Editing a nanobody against an HPt domain-containing protein

The target is an HPt domain-containing protein from unclassified Lachnospiraceae.

Target sequence: MTVQEFYEEVGGDYNDIMSRLRTEERIKKFAGMFTRDESYNTLIRCVNEGDADEAFRAAHTMKGMCQNMAFTRLYQSSHAITEILRGKDMDGAKQMLDTVTEDYNIVIAGIQKLLA

Starting nanobody, numbered sequentially along the chain: QVQLVESGGGLVQAGGSLRLSCAASGSIEDFIRLGWYRQAPGKQRELVAAIIVLDNTKYADSVKGRFTISRDNAKNTVYLQMNSLKPGDTAVYYCNLSEGFRPSVNAYWGQGTQVTVSS

Structure prediction before any mutation:
């Protein structure tokens, strides 16, 4: 699969990331590093445990990484849950988890195909 | 395998300016995170400023508006412009380049450069 096909599949902005990183090799390298970050696992755990402060920090970190990688779809759900957690609405955050998980799994599966 | 050399530290009066440089032996474009950290005696090392994937900059609250991080990809150099220096900015300043989104992931550190701000 091409880097452009990957960005289309995950709901990202290929033109944005190419204009910033300049090479597909660098995009692939940075995408691999995205899969090694623990922010998603921390977010899920802390929302389920009711730890609002750690959940917010994890969501905010994931939002920033998505913005940096031009993963627009996951950025939007990460931003939404970040704002819910900023307001300490833990029930709202829990309701949002399925959307975040779906968008995250699409990105992870796409990266796995891209780097296979 | 990337070597980092900091320079530009020294003694400066409060209100003065310094520019730190971090020269890398390889391409800085291959790193997700470029950063400056500082450590004062008896304190933990703390973030001063970072550039993450291109132009996404972060600053410690204590330096916002006074310090500016920048890079020159052609020279493989990261800079820290420090204006309106205060005695509380006295520390050893370290350059850090990381291949991950966090400063500890496959990271390289310089030797540090001393900045001393006298009142």
């Amino acid at each position: 699969m091409t880097v452009q096909e990957f960005y289309e599949e995950v709901g990202g902005d290929y033109n944005d990331i190419m204009s910033r990183l300049r090479t597909e090799e660098r995009i692939k390298k940075f995408a691999g590093m995205f899969t090694r970050d623990e922010s998603y696992n921390t977010l899920i755990r802390c929302v389920n445990e009711g730890d609002a402060d750690e959940a917010f920090r994890a969501a905010h970190t994931m939002k920033g990484m998505c913005q940096n990688m031009a993963f627009t779809r996951l950025y939007q759900s990460s931003h939404a849950i970040t704002e819910i957690l900023r307001g300490k609405d833990m029930d709202g955050a829990k309701q949002m988890l399925d959307t975040v998980t779906e968008d995250y799994n699409i990105v992870i599966a796409g990266i796995q195909k891209l780097l296979a | 395998q990337v070597q980092l050399v900091e320079s530009g530290g020294g003694l400066v009066q409060a209100g003065g300016s310094l520019r730190l440089s971090c020269a890398a032996s390889g391409s800085i474009e291959d790193f997700i995170r470029l950063g400056w950290y500082r450590q004062a005696p008896g304190k933990q090392r703390e973030l001063v400023a970072a550039i993450i994937v291109l132009d996404n900059t972060k600053y410690a609250d204590s330096v916002k508006g006074r310090f500016t991080i920048s890079r020159d990809n052609a020279k493989n150099t990261v800079y820290l412009q420090m204006n309106s220096l205060k005695p509380g900015d006295t520390a050893v300043y370290y350059c850090n380049l990381s291949e991950g989104f966090r400063p500890s992931v496959n990271a390289y550190w310089g030797q540090g450069t001393q900045v001393t701000v006298s009142s």

All the structures and binding effects we discuss come from computation rather than measurement.

We begin with I52V/L54I/E99Q. The binder's I52 grazes target N68, L54 rests against target R20 and L21, and E99 forms a salt bridge with target K29. The variant is inferior by the score. V52 settles against N68, but I54 keeps only L21, Q99 loses the salt bridge, and binder E29 gives up its backbone hydrogen bond to target R26. Those losses probably outweigh the gain.

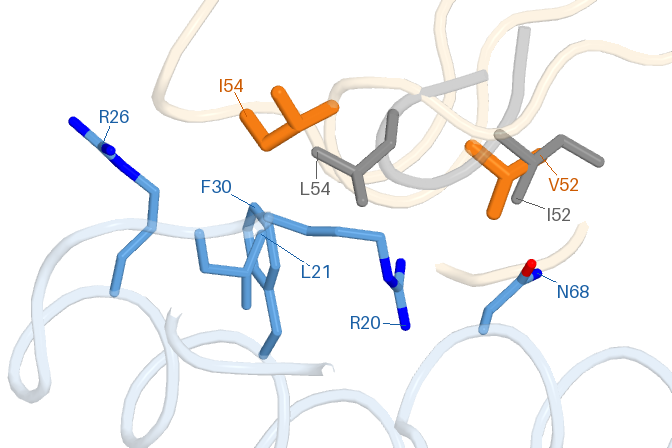
L54I and I52V near target R20, L21, R26, F30 and N68, with old side chains gray, new ones orange and target residues blue. Each close-up shows one of several predicted models, with close polar atoms joined by dashes; the text goes by what most predictions agree on, which may be fewer bonds.

Next comes D30K/F101L. Binder D30 pairs with the positive charge of target R26, while F101 nestles among target M33, F34, M65 and M69. By the score this is far inferior, and no reliable binding geometry emerges. Lysine may repel R26, and leucine may underfill the hydrophobic pocket.

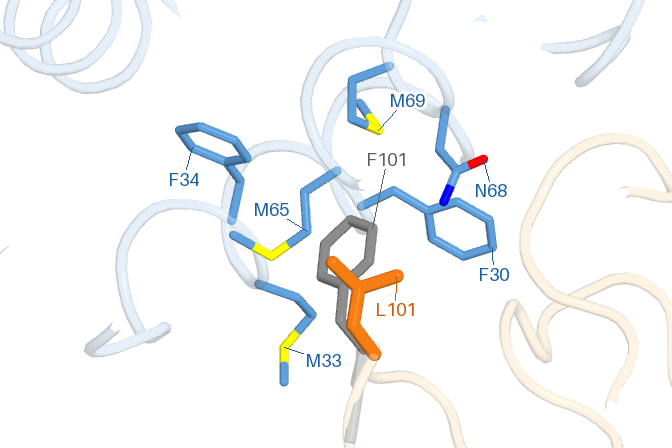
F101L, overlaid on the earlier pose, with target F30, M33, F34, M65, N68 and M69.

Round three tries I32F/I52S, where I32 lies against target F30 and M33 and I52 skims target N68. The result is far inferior, with the nanobody's placement uncertain. A ring might crowd position 32, or serine might leave a gap at 52.

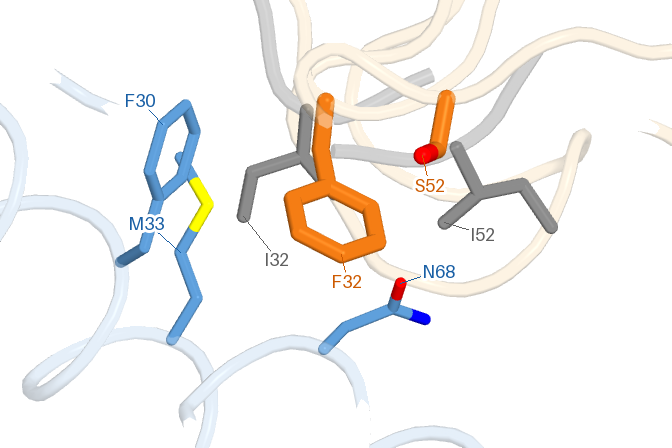
I32F and I52S beside target F30, M33 and N68.

D30S/G100H changes the aspartate paired with target R26 and a glycine that brushes target M33. Again the score is far inferior, and the complex cannot be modelled with confidence. Serine cannot form the salt bridge, and histidine may need room that glycine does not.

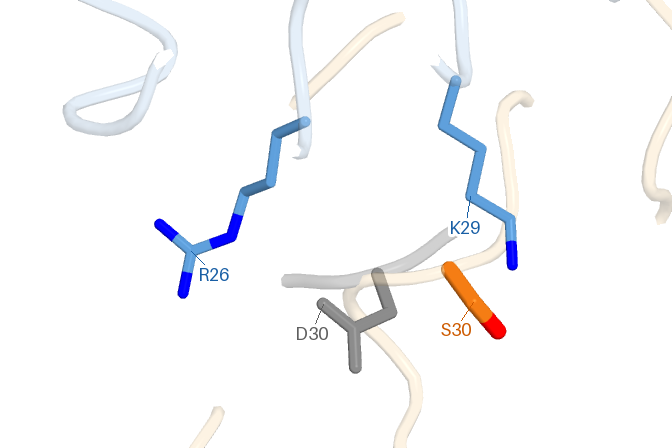
D30S with target R26 and K29.

In E29Y/V53Y, we replace binder E29, whose backbone hydrogen-bonds to target R26, and V53, which touches target N68. This pair proves far inferior and yields no dependable pose. Perhaps a tyrosine is too bulky for the valine's place, though either edit could be responsible.

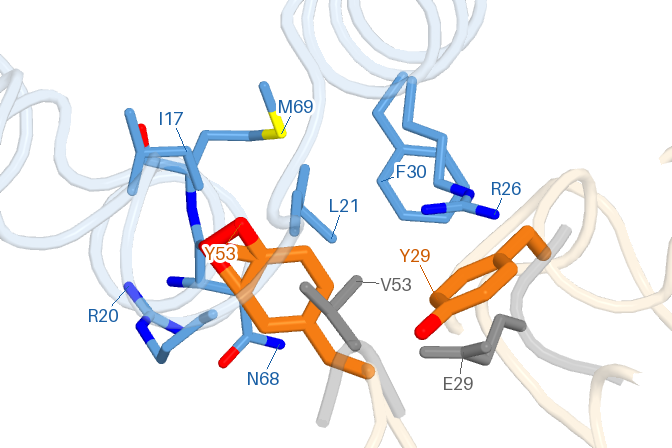
V53Y and E29Y amid target I17, R20, L21, R26, F30, N68 and M69.

Round six is D55T/R102Q. D55 has no lasting target contact, whereas R102 makes a salt bridge with target D37 and a hydrogen bond with target S39. The variant is superior by the score and becomes the running best. T55 now leans on target R20, and binder D30 gains a backbone hydrogen bond to target K29. Yet Q102 only brushes its neighbours, L54 leaves R20, and E99 loses its salt bridge. The new contacts may compensate, and evidently neither lost salt bridge is essential in the model.

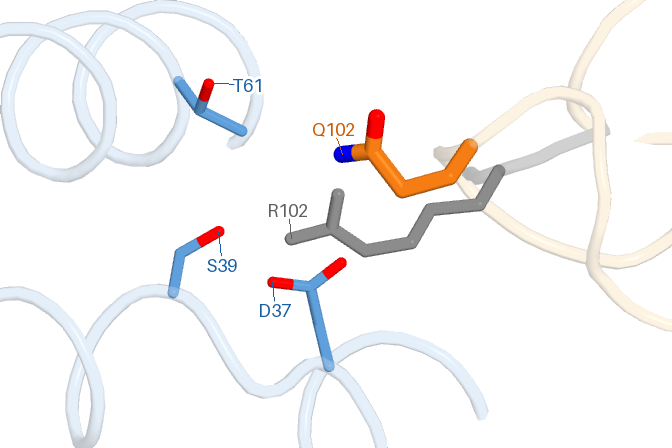
R102Q next to target D37, S39 and T61.

From there we try I32L/L54Y, with I32 touching target F30 and M33, and L54 touching target L21. This is superior, so both edits carry forward. L32 keeps the same partners, while Y54 spreads across target L21, R26 and F30 and hydrogen-bonds to R26. Nearby, the binder's V53 backbone and N56 gain hydrogen bonds to target R20, and V53 reaches target M69, although D30 loses its backbone bond. Tyrosine plausibly suits this mixed surface, offering a ring to the nonpolar parts and a hydroxyl for polar ones.

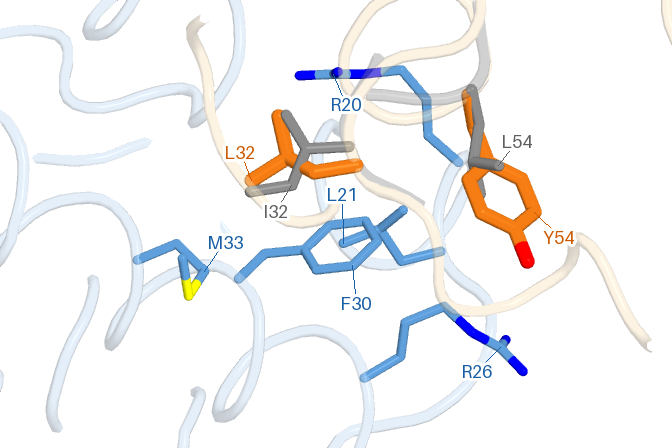
L54Y and I32L with target R20, L21, R26, F30 and M33.

Round eight combines F31E/I52L/F101Y. Binder F31 grazes target F30, I52 now rests on target N68, and F101 occupies its pocket. The score makes this far inferior to the running best, and the binding mode is unresolved. A new charge, altered branching and an added hydroxyl are all possible causes.

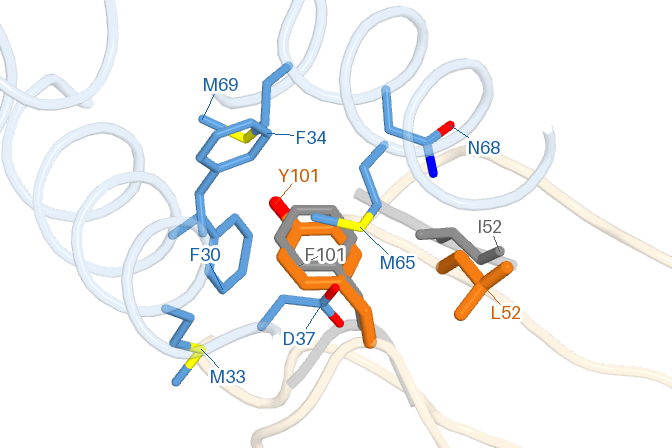
F101Y and I52L near target F30, M33, F34, D37, M65, N68 and M69.

Now consider D30Q/F101T. D30 pairs with target R26 and lies against target K29, and F101 contacts target F34 and the surrounding methionines. The outcome is far inferior, without a trustworthy model of the complex. Glutamine removes the charge and threonine removes most of the hydrophobic bulk, and either loss could matter.

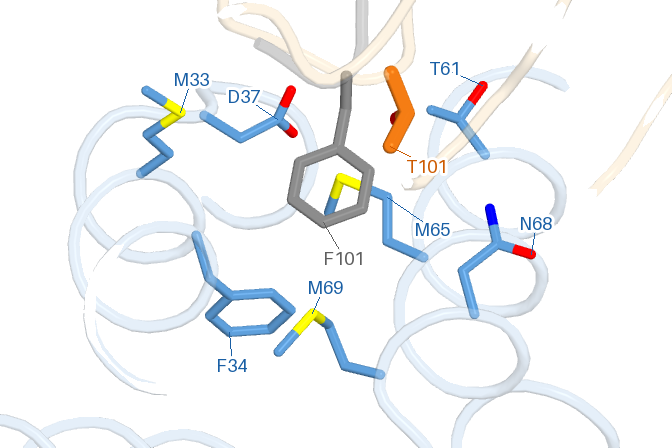
F101T with target M33, F34, D37, T61, M65, N68 and M69.

L32V/I52V shortens the side chain against target F30 and M33 and the one against target N68. By the score it is about level, so we keep the running best. Both valines retain those contacts, suggesting that a somewhat smaller aliphatic group serves at either position.

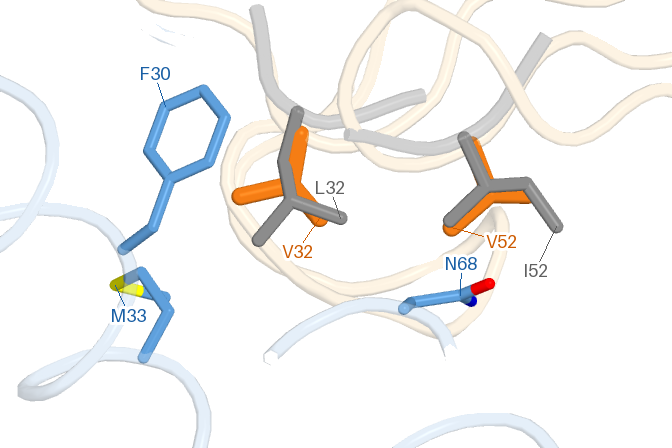
L32V and I52V beside target F30, M33 and N68.

With D30V/F101A, we return to the aspartate facing target R26 and K29 and the ring in the target's methionine-lined pocket. The design comes out far inferior, and the prediction settles on no convincing arrangement. Valine offers the basic residues no charge, and alanine would leave the pocket largely empty.

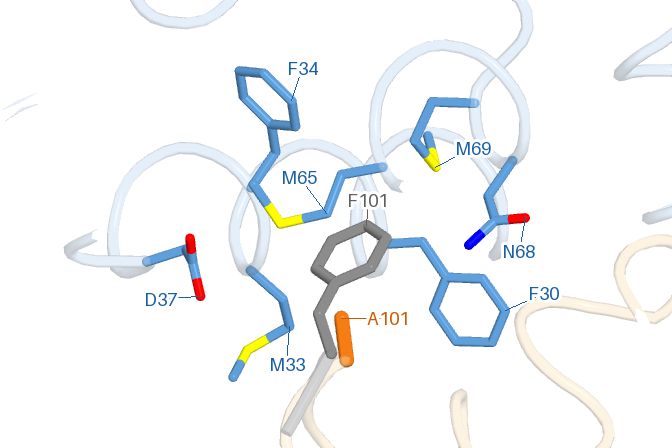
F101A, overlaid on the earlier pose, with target F30, M33, F34, D37, M65, N68 and M69.

Round twelve makes F31M/F101Y, changing the phenylalanine that skims target F30 and the one among target M33, F34, M65 and M69. It is inferior by the score. M31 remains peripheral, and Y101 keeps the pocket contacts while adding a hydrogen bond to the backbone of target F30. However, binder V53 and N56 lose their hydrogen bonds to target R20. Accommodating the hydroxyl may shift the nanobody at the expense of its CDR2 loop.

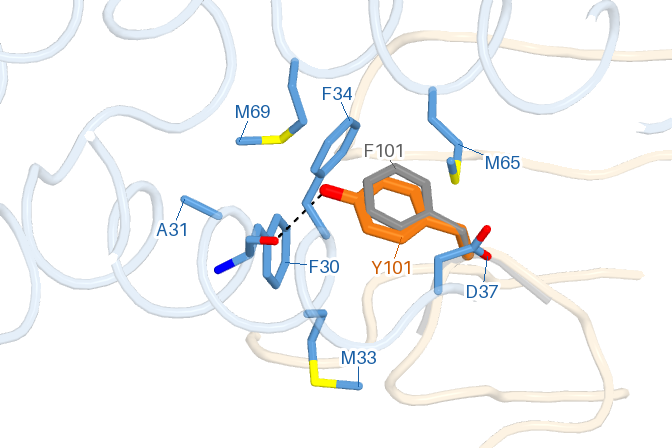
F101Y among target F30, A31, M33, F34, D37, M65 and M69.

I52T/G100M alters the isoleucine on target N68 and the glycine at the edge of target M33. Here we get a far inferior score and an uncertain placement. Threonine makes position 52 more polar, while methionine may crowd the loop that presents F101.

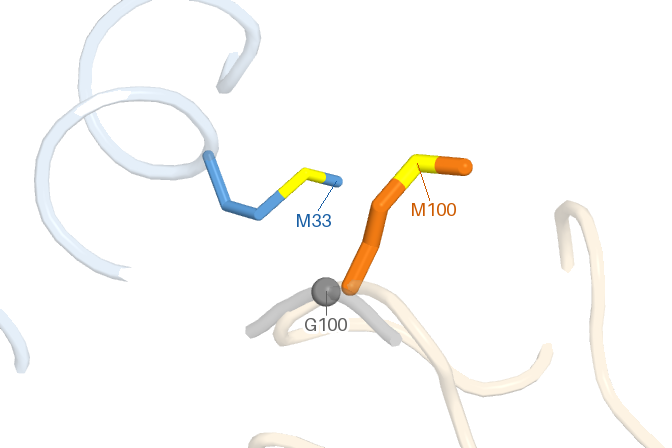
G100M, overlaid on the earlier pose, with target M33.

Next is V53G/F101H. V53 touches target L21, F30, N68 and M69 and bonds through its backbone to target R20, while F101 fills the target's pocket. The variant ranks as far inferior. G53 keeps only the backbone bond, and H101 keeps the pocket contacts and hydrogen-bonds to the backbone of target F30. Binder D30 and E99 regain bonds to target K29, but L32 leaves target M33, I52 leaves N68, and Y54 loses its hydrogen bond. The added polar contacts seem a poor exchange for so much nonpolar packing.

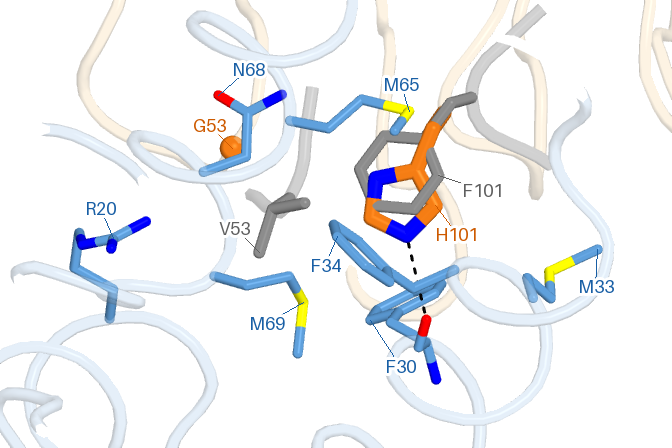
F101H and V53G with target R20, F30, M33, F34, M65, N68 and M69.

Round fifteen brings F31M/L34V/K58E. Binder F31 only brushes target F30, and neither L34 nor K58 has a persistent target contact. The combination is superior by the score and takes over as the running best. M31 still just brushes F30, and V34 and E58 stay off the target, so the contacts do not explain the gain. Keeping M31 here does make F101Y the likelier liability in round twelve.

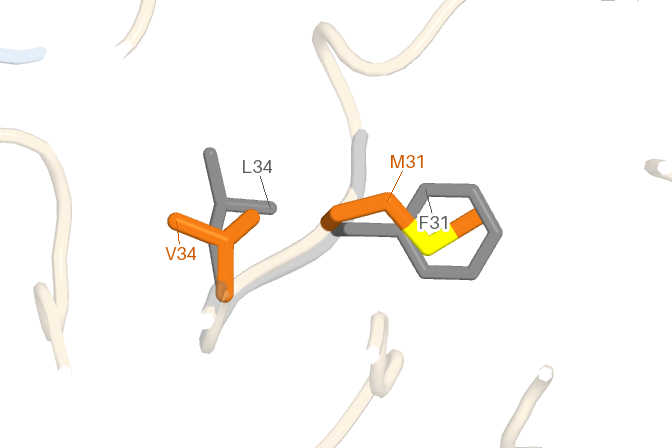
F31M and L34V, with no target residue near enough to draw.

We then try Y54L/N56S. Y54 covers target L21, R26 and F30 and hydrogen-bonds to R26, while N56 bonds to target R20 and touches target N68. The score judges this inferior. L54 loses F30 and the hydrogen bond, and S56 bonds to N68 in place of R20. Binder E29 and D30 also rearrange, with D30 trading its salt bridge to target K29 for a backbone bond. The shorter side chains probably cannot span the same surface.

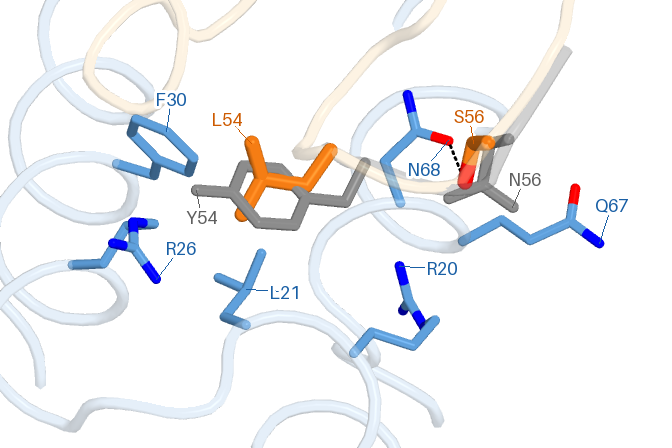
Y54L and N56S near target R20, L21, R26, F30, Q67 and N68.

V53T/Y54F changes the valine among target L21, F30, N68 and M69 and the tyrosine bonded to target R26. This too is inferior. T53 hydrogen-bonds to target R20 and the N68 backbone, but loses L21, F30 and M69. F54 preserves the ring's contacts without the hydrogen bond. The likely lesson is that this patch prefers a nonpolar residue at 53, a hydroxyl at 54, or both.

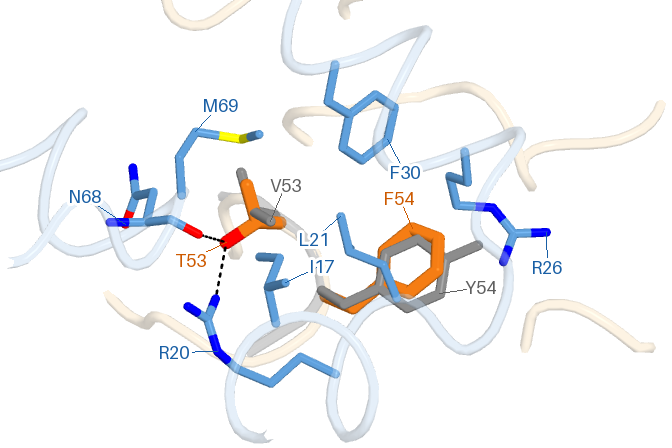
V53T and Y54F with target I17, R20, L21, R26, F30, N68 and M69.

In L32Q/G100D, the old leucine lies against target F30 and M33, and the glycine just reaches M33. The pair is far inferior by the score, and no credible pose results. Both edits bring polar groups to a greasy surface, which may be costly if they must shed water.

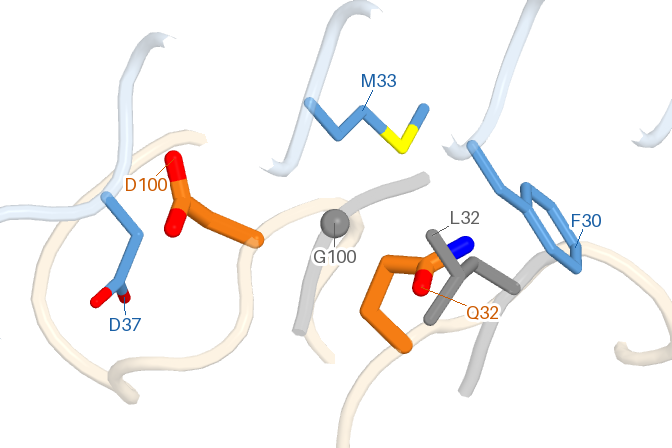
L32Q and G100D beside target F30, M33 and D37.

The best design overall comes from round fifteen and carries F31M/I32L/L34V/L54Y/D55T/K58E/R102Q. It is far superior to the start by the score, and its interface is predicted with confidence.

Final sequence: QVQLVESGGGLVQAGGSLRLSCAASGSIEDMLRVGWYRQAPGKQRELVAAIIVYTNTEYADSVKGRFTISRDNAKNTVYLQMNSLKPGDTAVYYCNLSEGFQPSVNAYWGQGTQVTVSS

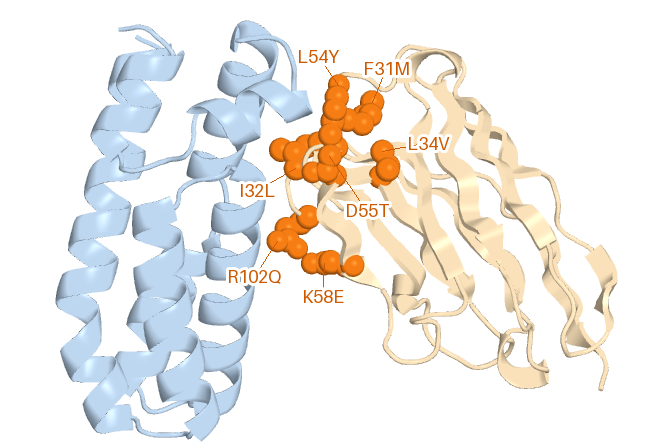
The final complex, with the target pale blue, the binder pale orange and the side chains that differ from the start as orange spheres.

So what does this target want? The predictions favor a hydrophobic centre, with binder F101 among target M33, F34, M65 and M69, V53 against target L21, F30, N68 and M69, and modest aliphatic side chains at binder positions 32 and 52. They favor tyrosine at 54, where it both covers the surface and hydrogen-bonds to target R26. Around that centre, they favor acidic binder E29 and D30 facing target R26, with D30 also pairing with target K29. Polar T55 and N56 hydrogen-bond to target R20, and Q102 to target D37.

Since edits always came in groups, the warnings are inferences. The predictions argue against replacing F101, removing the charge at 30, adding a side chain to G100, or putting polar groups at 32, 52 or 53. Above all, they discourage buying a hydrogen bond at the cost of the hydrophobic fit.